# Shaping a minibinder for citrate lyase acyl carrier protein

The target is citrate lyase acyl carrier protein: MEIKKPALAGTLESSDCIVSVEPSMDNTIEINLTSTVKKQFGNEIIKVAKETLKNLGVNSVVMEINDKGALNCVIEARIEAAVCRASEINEFDWGNYKCQD

The starting minibinder is: GNEEEPKKEMDEALKKLKKSPKPDNEVSLKIKIILKDKNGKVKFKRTYKVTKKEVKNLNYSPDSLFDGIMEDIRYVIKYKEIEVTLIIQ

Structure prediction before any mutation:
Amino acid sequence: MEIKKPALAGTLESSDCIVSVEPSMDNTIEINLTSTVKKQFGNEIIKVAKETLKNLGVNSVVMEINDKGALNCVIEARIEAAVCRASEINEFDWGNYKCQD
Amino acid sequence: GNEEEPKKEMDEALKKLKKSPKPDNEVSLKIKIILKDKNGKVKFKRTYKVTKKEVKNLNYSPDSLFDGIMEDIRYVIKYKEIEVTLIIQ
């Protein structure tokens, strides 16, 4: 998927996160993490974010994650929503979305 | 769709995961969610994972987990039926 415009998903509530994405000018993946649990979960959150982007076929993005202790699956879901909005896809085929489990 | 029963089942599964005797990195809850339209056509299918390490070390609720996963999808996918499968492994 191609990031065509800025978009965001999520909230700053406890146990949630906000994910924002925008186009990368360098055709790179840049992930900037702010998290209340960064010391304990920061590396794991970055791994989840990278794997989620890989599964979506995103190779070029600037992503900001502001996490208030969300479970990894919530972070994954917010990334997917933000990417979907930013790619201007009106009908993403969630029934055929292949995520490695 | 009716989301109260899946939230209750998810809460029970998370409590069971937290109490598992297995090491924190060797057990997780898999959450498979399928959304179907009025004709039974699958519109959404995903498997999510929650680890014992997460449930021991993070504050969460059944509402924050379920709504965190589903909040944005509800606005994009019109569905009639939700199927949630919960497996601790």

Every structure and outcome here is computed, and none has been confirmed by experiment.

## Step 1. Asn57 to Glu

Is changing binder Asn57 to Glu a predicted improvement on the starting design?

Result: No, it is a setback. In the binder's second helix, Asn57 hydrogen-bonds to target Gln40 and rests against Gln40 and Phe41. Glutamate keeps only the Phe41 contact, so losing Gln40 may explain the decline. The starting design remains the current lead.

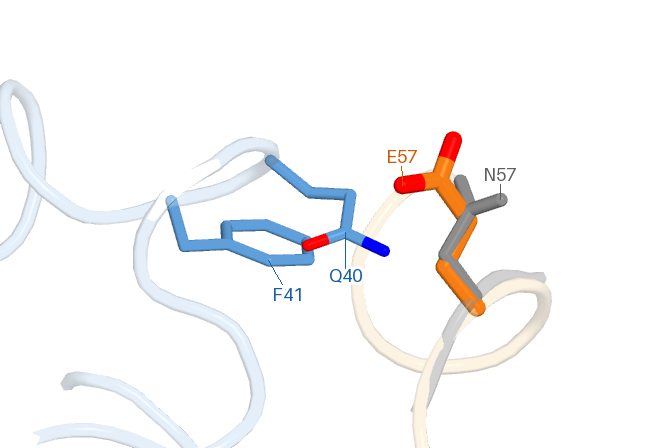
Binder Asn57 to Glu beside target Gln40 and Phe41, with the old side chain gray, the new one orange and target residues blue. Dashes in these pictures mark polar contacts in a single prediction; the discussion ignores those that don't recur across predictions.

## Step 2. Lys43 to Leu and Lys49 to Arg

Would you expect these changes in the binder's second strand to loosen its hold?

Result: Yes, the predicted hold loosens. Position 43 loses its backbone hydrogen bond with target Gly95, while either residue at 49 only grazes target Cys73. Elsewhere, binder Asp72 loses its salt bridges to target Arg78 and Arg85. This pair alone cannot show which change is responsible.

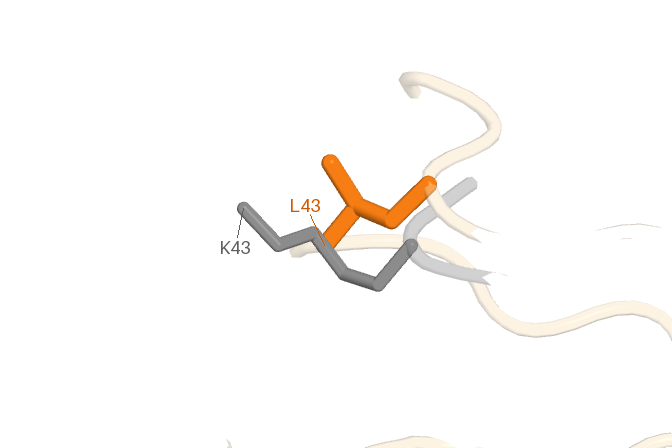
Binder Lys43 to Leu, with no target residue near enough to draw.

## Step 3. Glu54 to Phe and Asp67 to Glu

Where does this variant land relative to the current lead?

Result: Far below it, with no reliable binding arrangement predicted. In the lead, Glu54 of the second helix lies against target Leu71 and Asn72 and hydrogen-bonds to the Asn72 backbone, which a phenylalanine side chain cannot do. Binder Asp67, in the third helix, has no lasting target contact. That makes position 54 the likelier cause, though unproven.

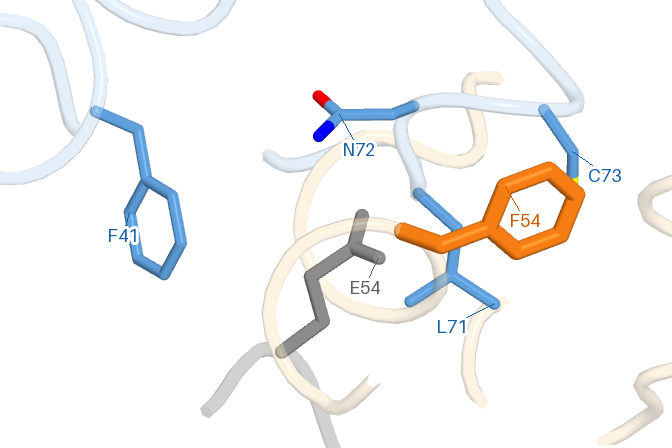
Binder Glu54 to Phe, overlaid on the lead's pose, with target Phe41, Leu71, Asn72 and Cys73.

## Step 4. Ile69 to Arg

Could Ile69 to Arg boost the binder's affinity?

Result: No, predicted binding falls sharply. Ile69, in the third helix, sits against target Cys73, and the variant cannot be placed with confidence. A long, charged side chain probably fits poorly at this nonpolar contact.

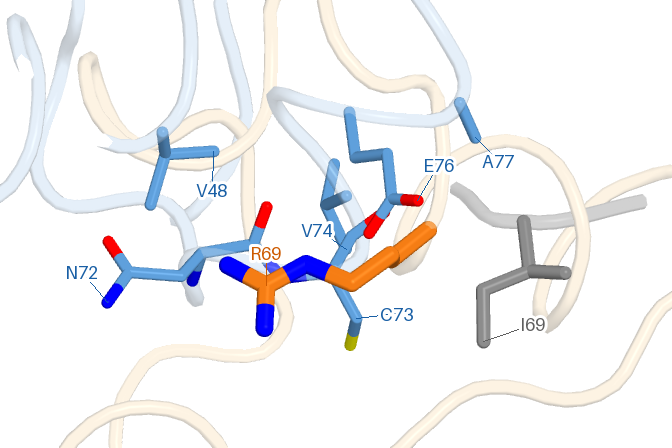
Binder Ile69 to Arg, overlaid on the lead's pose, with nearby target residues including Cys73, Val74, Glu76 and Ala77.

## Step 5. Leu65 to Tyr

Does changing binder Leu65 to Tyr improve on the current lead?

Result: No, it is predicted to do worse. Both side chains reach target Leu71 from the third helix. With tyrosine, however, binder Tyr60 loses its own Leu71 contact, while binder Ser64 meets target Ser15. The larger ring may disturb the neighboring loop.

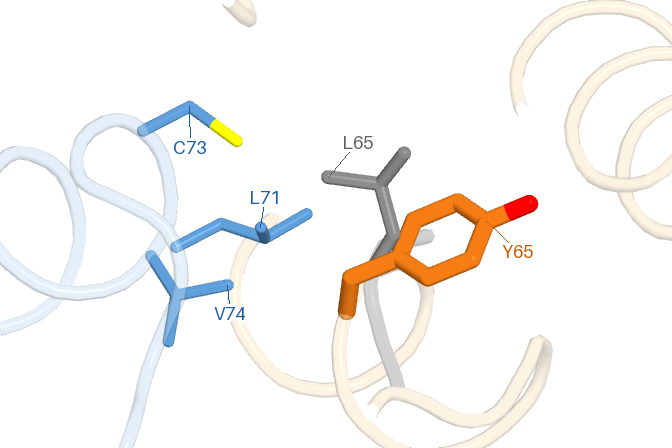
Binder Leu65 to Tyr beside target Leu71, Cys73 and Val74.

## Step 6. Arg46 to Ile

Would Arg46 to Ile weaken the binder's grip?

Result: Yes, the modelled grip weakens. From the second strand, Arg46 forms salt bridges with target Glu76 and Glu80. Isoleucine touches target Tyr97 and Lys98 but offers that acidic patch no charge. A new hydrogen bond from binder Tyr48 to target Glu80 apparently fails to compensate.

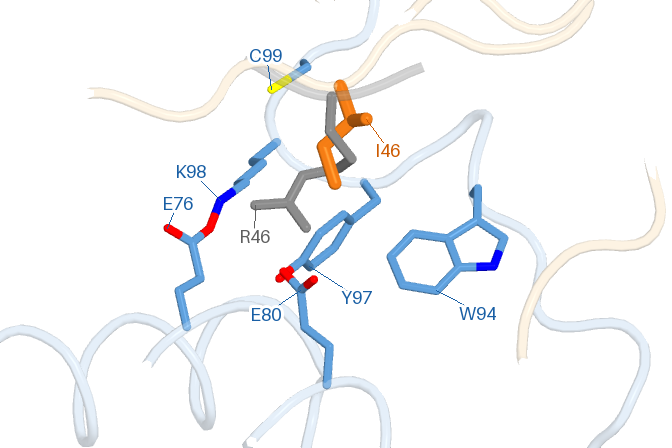
Binder Arg46 to Ile with target Glu76, Glu80, Trp94, Tyr97, Lys98 and Cys99.

## Step 7. Lys45 to His and Glu54 to Leu

Where do these changes place the binder against the current lead?

Result: Far below it, and the predicted complex is uncertain. In the lead, Lys45 of the second strand pairs backbone to backbone with target Trp94, as histidine could in principle. Leucine at 54 cannot supply glutamate's hydrogen bond to target Asn72, a plausible cause that this pairing does not isolate.

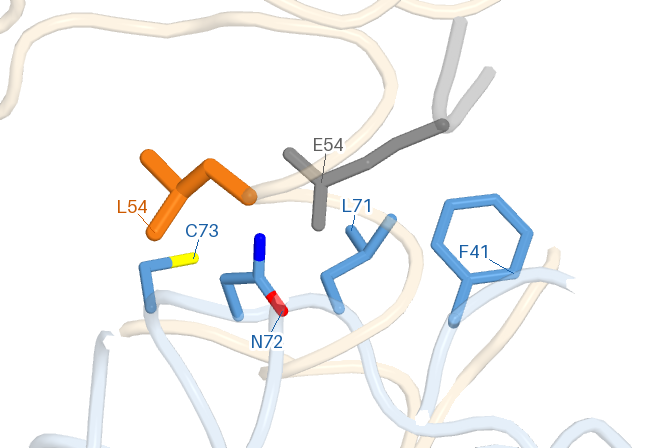
Binder Glu54 to Leu, overlaid on the lead's pose, with target Phe41, Leu71, Asn72 and Cys73.

## Step 8. Asp72 to Gly

Might changing binder Asp72 to Gly strengthen binding?

Result: No, computed binding weakens. Asp72, in the third helix, forms salt bridges with target Arg78 and Arg85, whereas glycine merely brushes target Ala81. The missing charge probably matters, and glycine may also destabilize the helix.

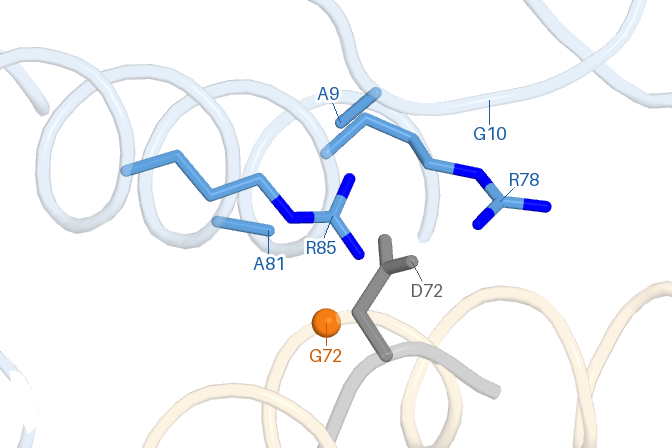
Binder Asp72 to Gly with target Ala9, Gly10, Arg78, Ala81 and Arg85.

## Step 9. Glu54 to Ile and Leu65 to Ala

Is this variant an improvement over the current lead?

Result: No, it is a large predicted setback, with no dependable placement on the target. Both original binder residues lean on target Leu71. Isoleucine removes a hydrogen-bonding group and alanine shortens a hydrophobic side chain, so either or both could be responsible.

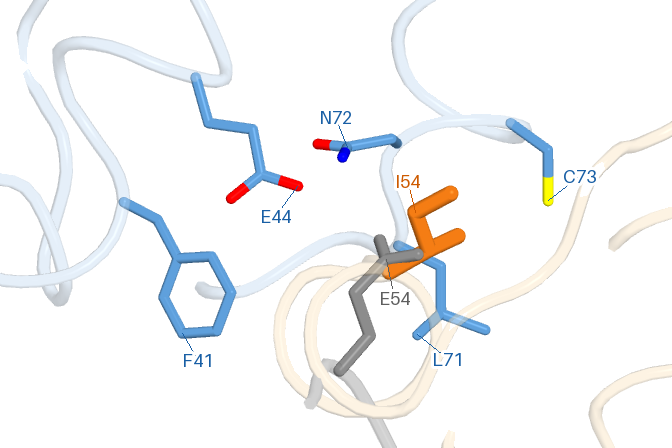
Binder Glu54 to Ile, overlaid on the lead's pose, with target Phe41, Glu44, Leu71, Asn72 and Cys73.

## Step 10. Lys43 to Leu

Would you expect Lys43 to Leu by itself to loosen the binder's hold?

Result: Yes, the predicted hold loosens even without Lys49 to Arg. The backbone hydrogen bond to target Gly95 disappears again, and binder Ile77 parts from target Trp94. Since leucine has the same backbone groups as lysine, the change may act by shifting how the strand meets the target.

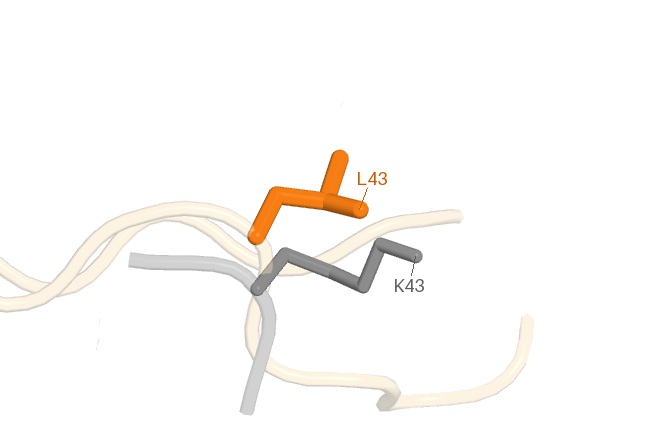
Binder Lys43 to Leu, with no target residue within drawing distance.

## Step 11. Ser64 to Gln

Where does the Ser64 to Gln variant land relative to the current lead?

Result: About level in the prediction, so it is not carried forward. Serine in this binder loop skims target Ser15 and Val74, while the longer glutamine hydrogen-bonds to target Glu13 and the Ser14 backbone. Binder Asp72 meanwhile loses its salt bridge to target Arg78, perhaps cancelling the gain.

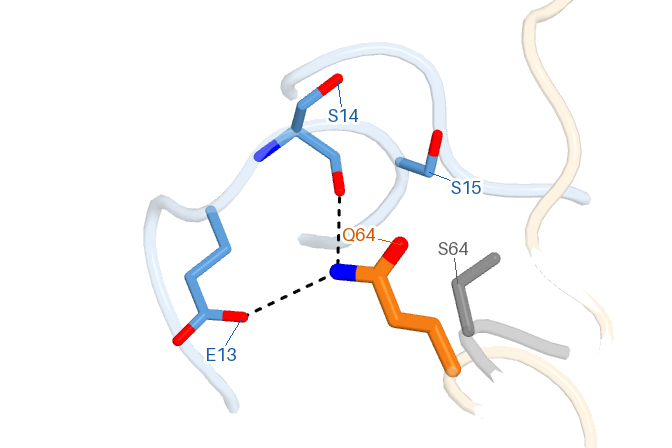
Binder Ser64 to Gln beside target Glu13, Ser14 and Ser15.

## Step 12. Glu54 to Met and Asn59 to Leu

Could these changes together raise the binder's affinity?

Result: No, predicted binding drops steeply, leaving no trustworthy structure of the complex. In the lead, the backbone of loop residue Asn59 hydrogen-bonds to target Ser15. Methionine is another nonpolar replacement for binder Glu54, which again suggests that the bond to target Asn72 matters, although each replacement has come with a second change.

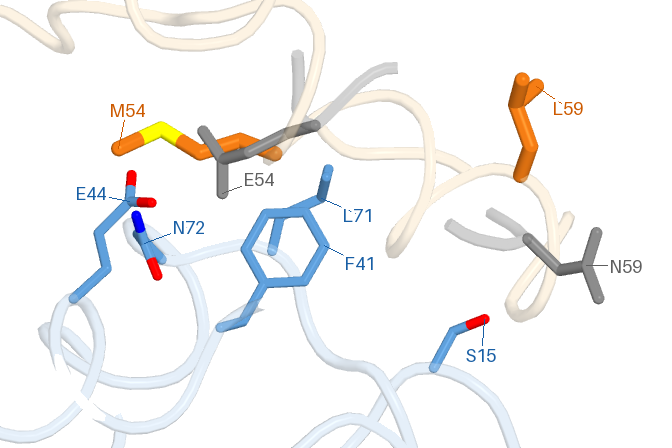
Binder Glu54 to Met and Asn59 to Leu, overlaid on the lead's pose, with target Ser15, Phe41, Glu44, Leu71 and Asn72.

## Step 13. Gly68 to Ser

Is changing binder Gly68 to Ser an improvement?

Result: Yes, it is a predicted improvement and becomes the current lead. Glycine in the third helix scarcely reaches target Val74, Ala77 and Arg78, whereas serine settles against Val74. Binder Tyr48 also gains contact with target Ala77 and a hydrogen bond to Glu80, though binder Lys53 leaves target Phe41 and Glu44. Serine may fill a small gap and steady the helix.

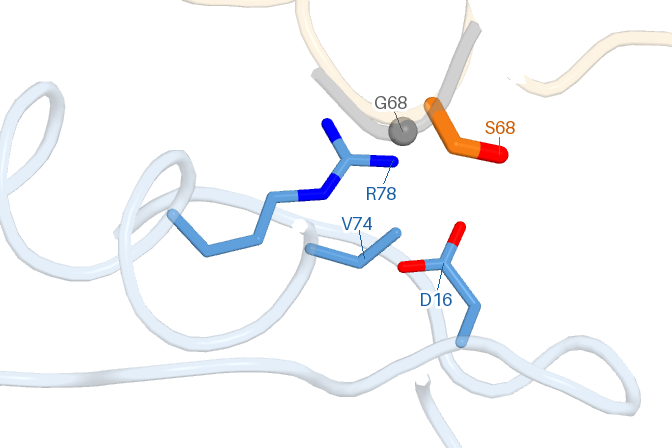
Binder Gly68 to Ser beside target Asp16, Val74 and Arg78.

## Step 14. Asn57 to Glu and Tyr75 to Asp

Would you expect these two acidic residues to loosen the binder's hold?

Result: No, the predicted hold tightens, and both join Ser68 in the current lead. In the third helix, Tyr75 hardly meets target Arg85, but aspartate forms a salt bridge with it. Binder position 57 touches target Phe41 before and after. Its bond to target Gln40 is already absent, so glutamate may cost less than in step 1. The new salt bridge is a plausible explanation, but Asp75 is not tested alone.

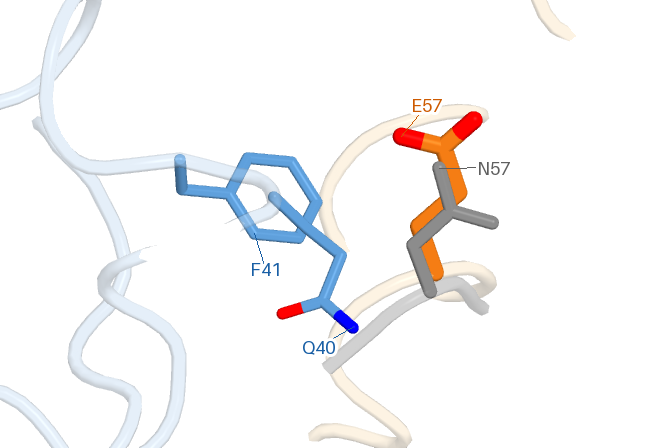
Binder Asn57 to Glu beside target Gln40 and Phe41.

## Step 15. Tyr48 to Phe and Ile73 to Trp

How does this variant rank against the current lead?

Result: It is predicted to land below it. On the binder's second strand, Phe48 keeps target Cys73 and Ala77 but loses contact with Glu76 and the hydrogen bond to Glu80. In the third helix, Ile73 touches target Ala81, and tryptophan adds Glu80, Cys84 and Trp94. The missing hydroxyl, the added bulk or both could explain the decline.

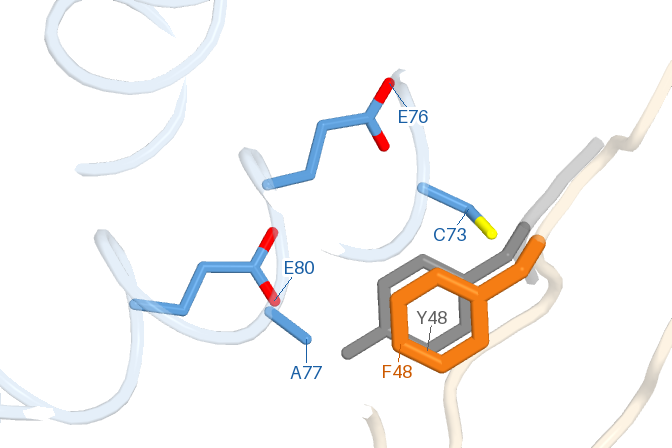
Binder Tyr48 to Phe with target Cys73, Glu76, Ala77 and Glu80.

## Step 16. Leu58 to Asp

Could changing binder Leu58 to Asp boost binding?

Result: No, predicted binding is much weaker. From the second helix, Leu58 nestles among target Val37, Phe41, Gly69 and Leu71. Aspartate makes no consistent contact, probably because burying a charge in this hydrophobic patch is costly.

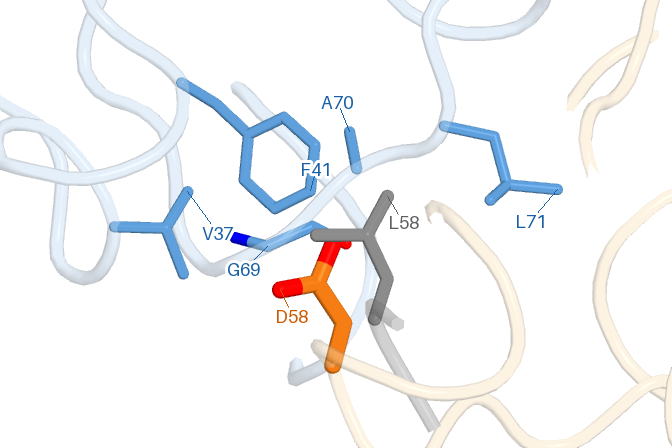
Binder Leu58 to Asp with target Val37, Phe41, Gly69, Ala70 and Leu71.

## Step 17. Asp72 to Ser

Does Asp72 to Ser improve on the current lead?

Result: No, the prediction is far worse. Binder Asp72 now hydrogen-bonds to the backbone of target Gly10, touches Ala9 and pairs with Arg78 and Arg85. Serine contacts only target Ala81. Together with the glycine variant, this suggests that the site needs a negative charge.

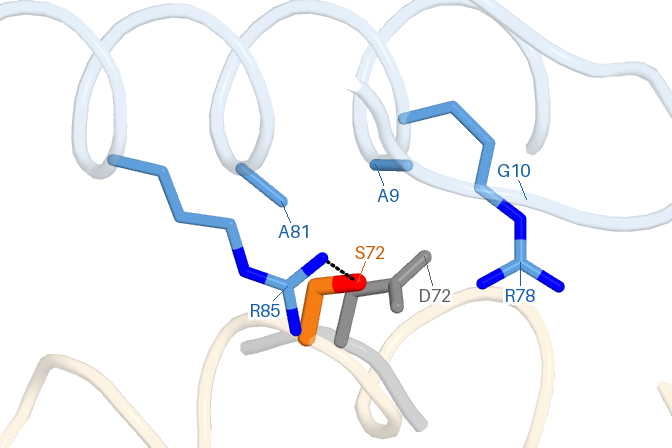
Binder Asp72 to Ser with target Ala9, Gly10, Arg78, Ala81 and Arg85.

## Step 18. Val76 to Trp

Would Val76 to Trp loosen the binder's hold?

Result: Yes, the modelled hold loosens greatly. Val76, in the third helix, rests on target Cys84 and Arg85, and tryptophan adds Ala81 and Trp94. However, binder Lys41 and Lys43 lose their salt bridges to target Glu91, suggesting that the bulky ring displaces that target loop.

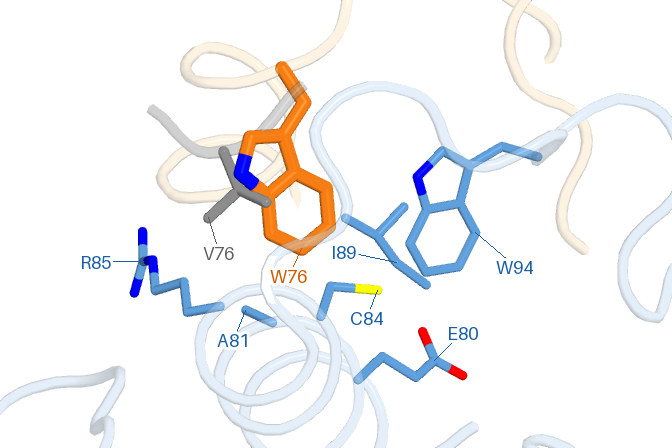
Binder Val76 to Trp with target Glu80, Ala81, Cys84, Arg85, Ile89 and Trp94.

## What this target wants from a binder

The best design comes from step 14 and carries Gly68 to Ser, Asn57 to Glu and Tyr75 to Asp. It ranks far above the start, with a confidently predicted interface.

Its sequence is: GNEEEPKKEMDEALKKLKKSPKPDNEVSLKIKIILKDKNGKVKFKRTYKVTKKEVKELNYSPDSLFDSIMEDIRDVIKYKEIEVTLIIQ

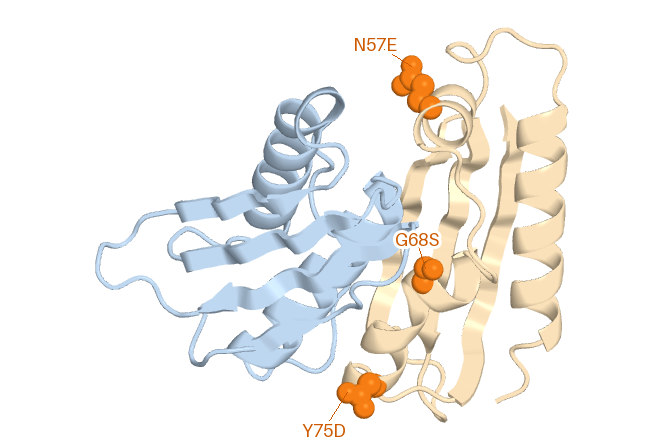
The final complex, with the target pale blue, the binder pale orange and side chains that differ from the start as orange spheres.

The predictions favor matched charges. Binder Glu71, Asp72 and Asp75 face the basic patch of target Arg78 and Arg85, with the clearest evidence for Asp72. Binder Arg46 meets target Glu76 and Glu80, while binder Lys41 and Lys43 meet target Glu91.

They also favor moderately sized hydrophobic side chains: binder Leu58 in the patch around target Phe41 and Leu71, and Leu65, Ile69, Ile73 and Val76 along the binder's third helix. Serine at binder position 68 suits target Val74 better than glycine does. The hydrogen bonds from binder Glu54 to target Asn72 and from binder Tyr48 to target Glu80 look worth keeping, though that evidence comes from paired changes.

The predictions argue against putting charge on the nonpolar contacts, stripping it from the salt bridges, or adding large aromatic rings to the third helix, even when they touch more of the target.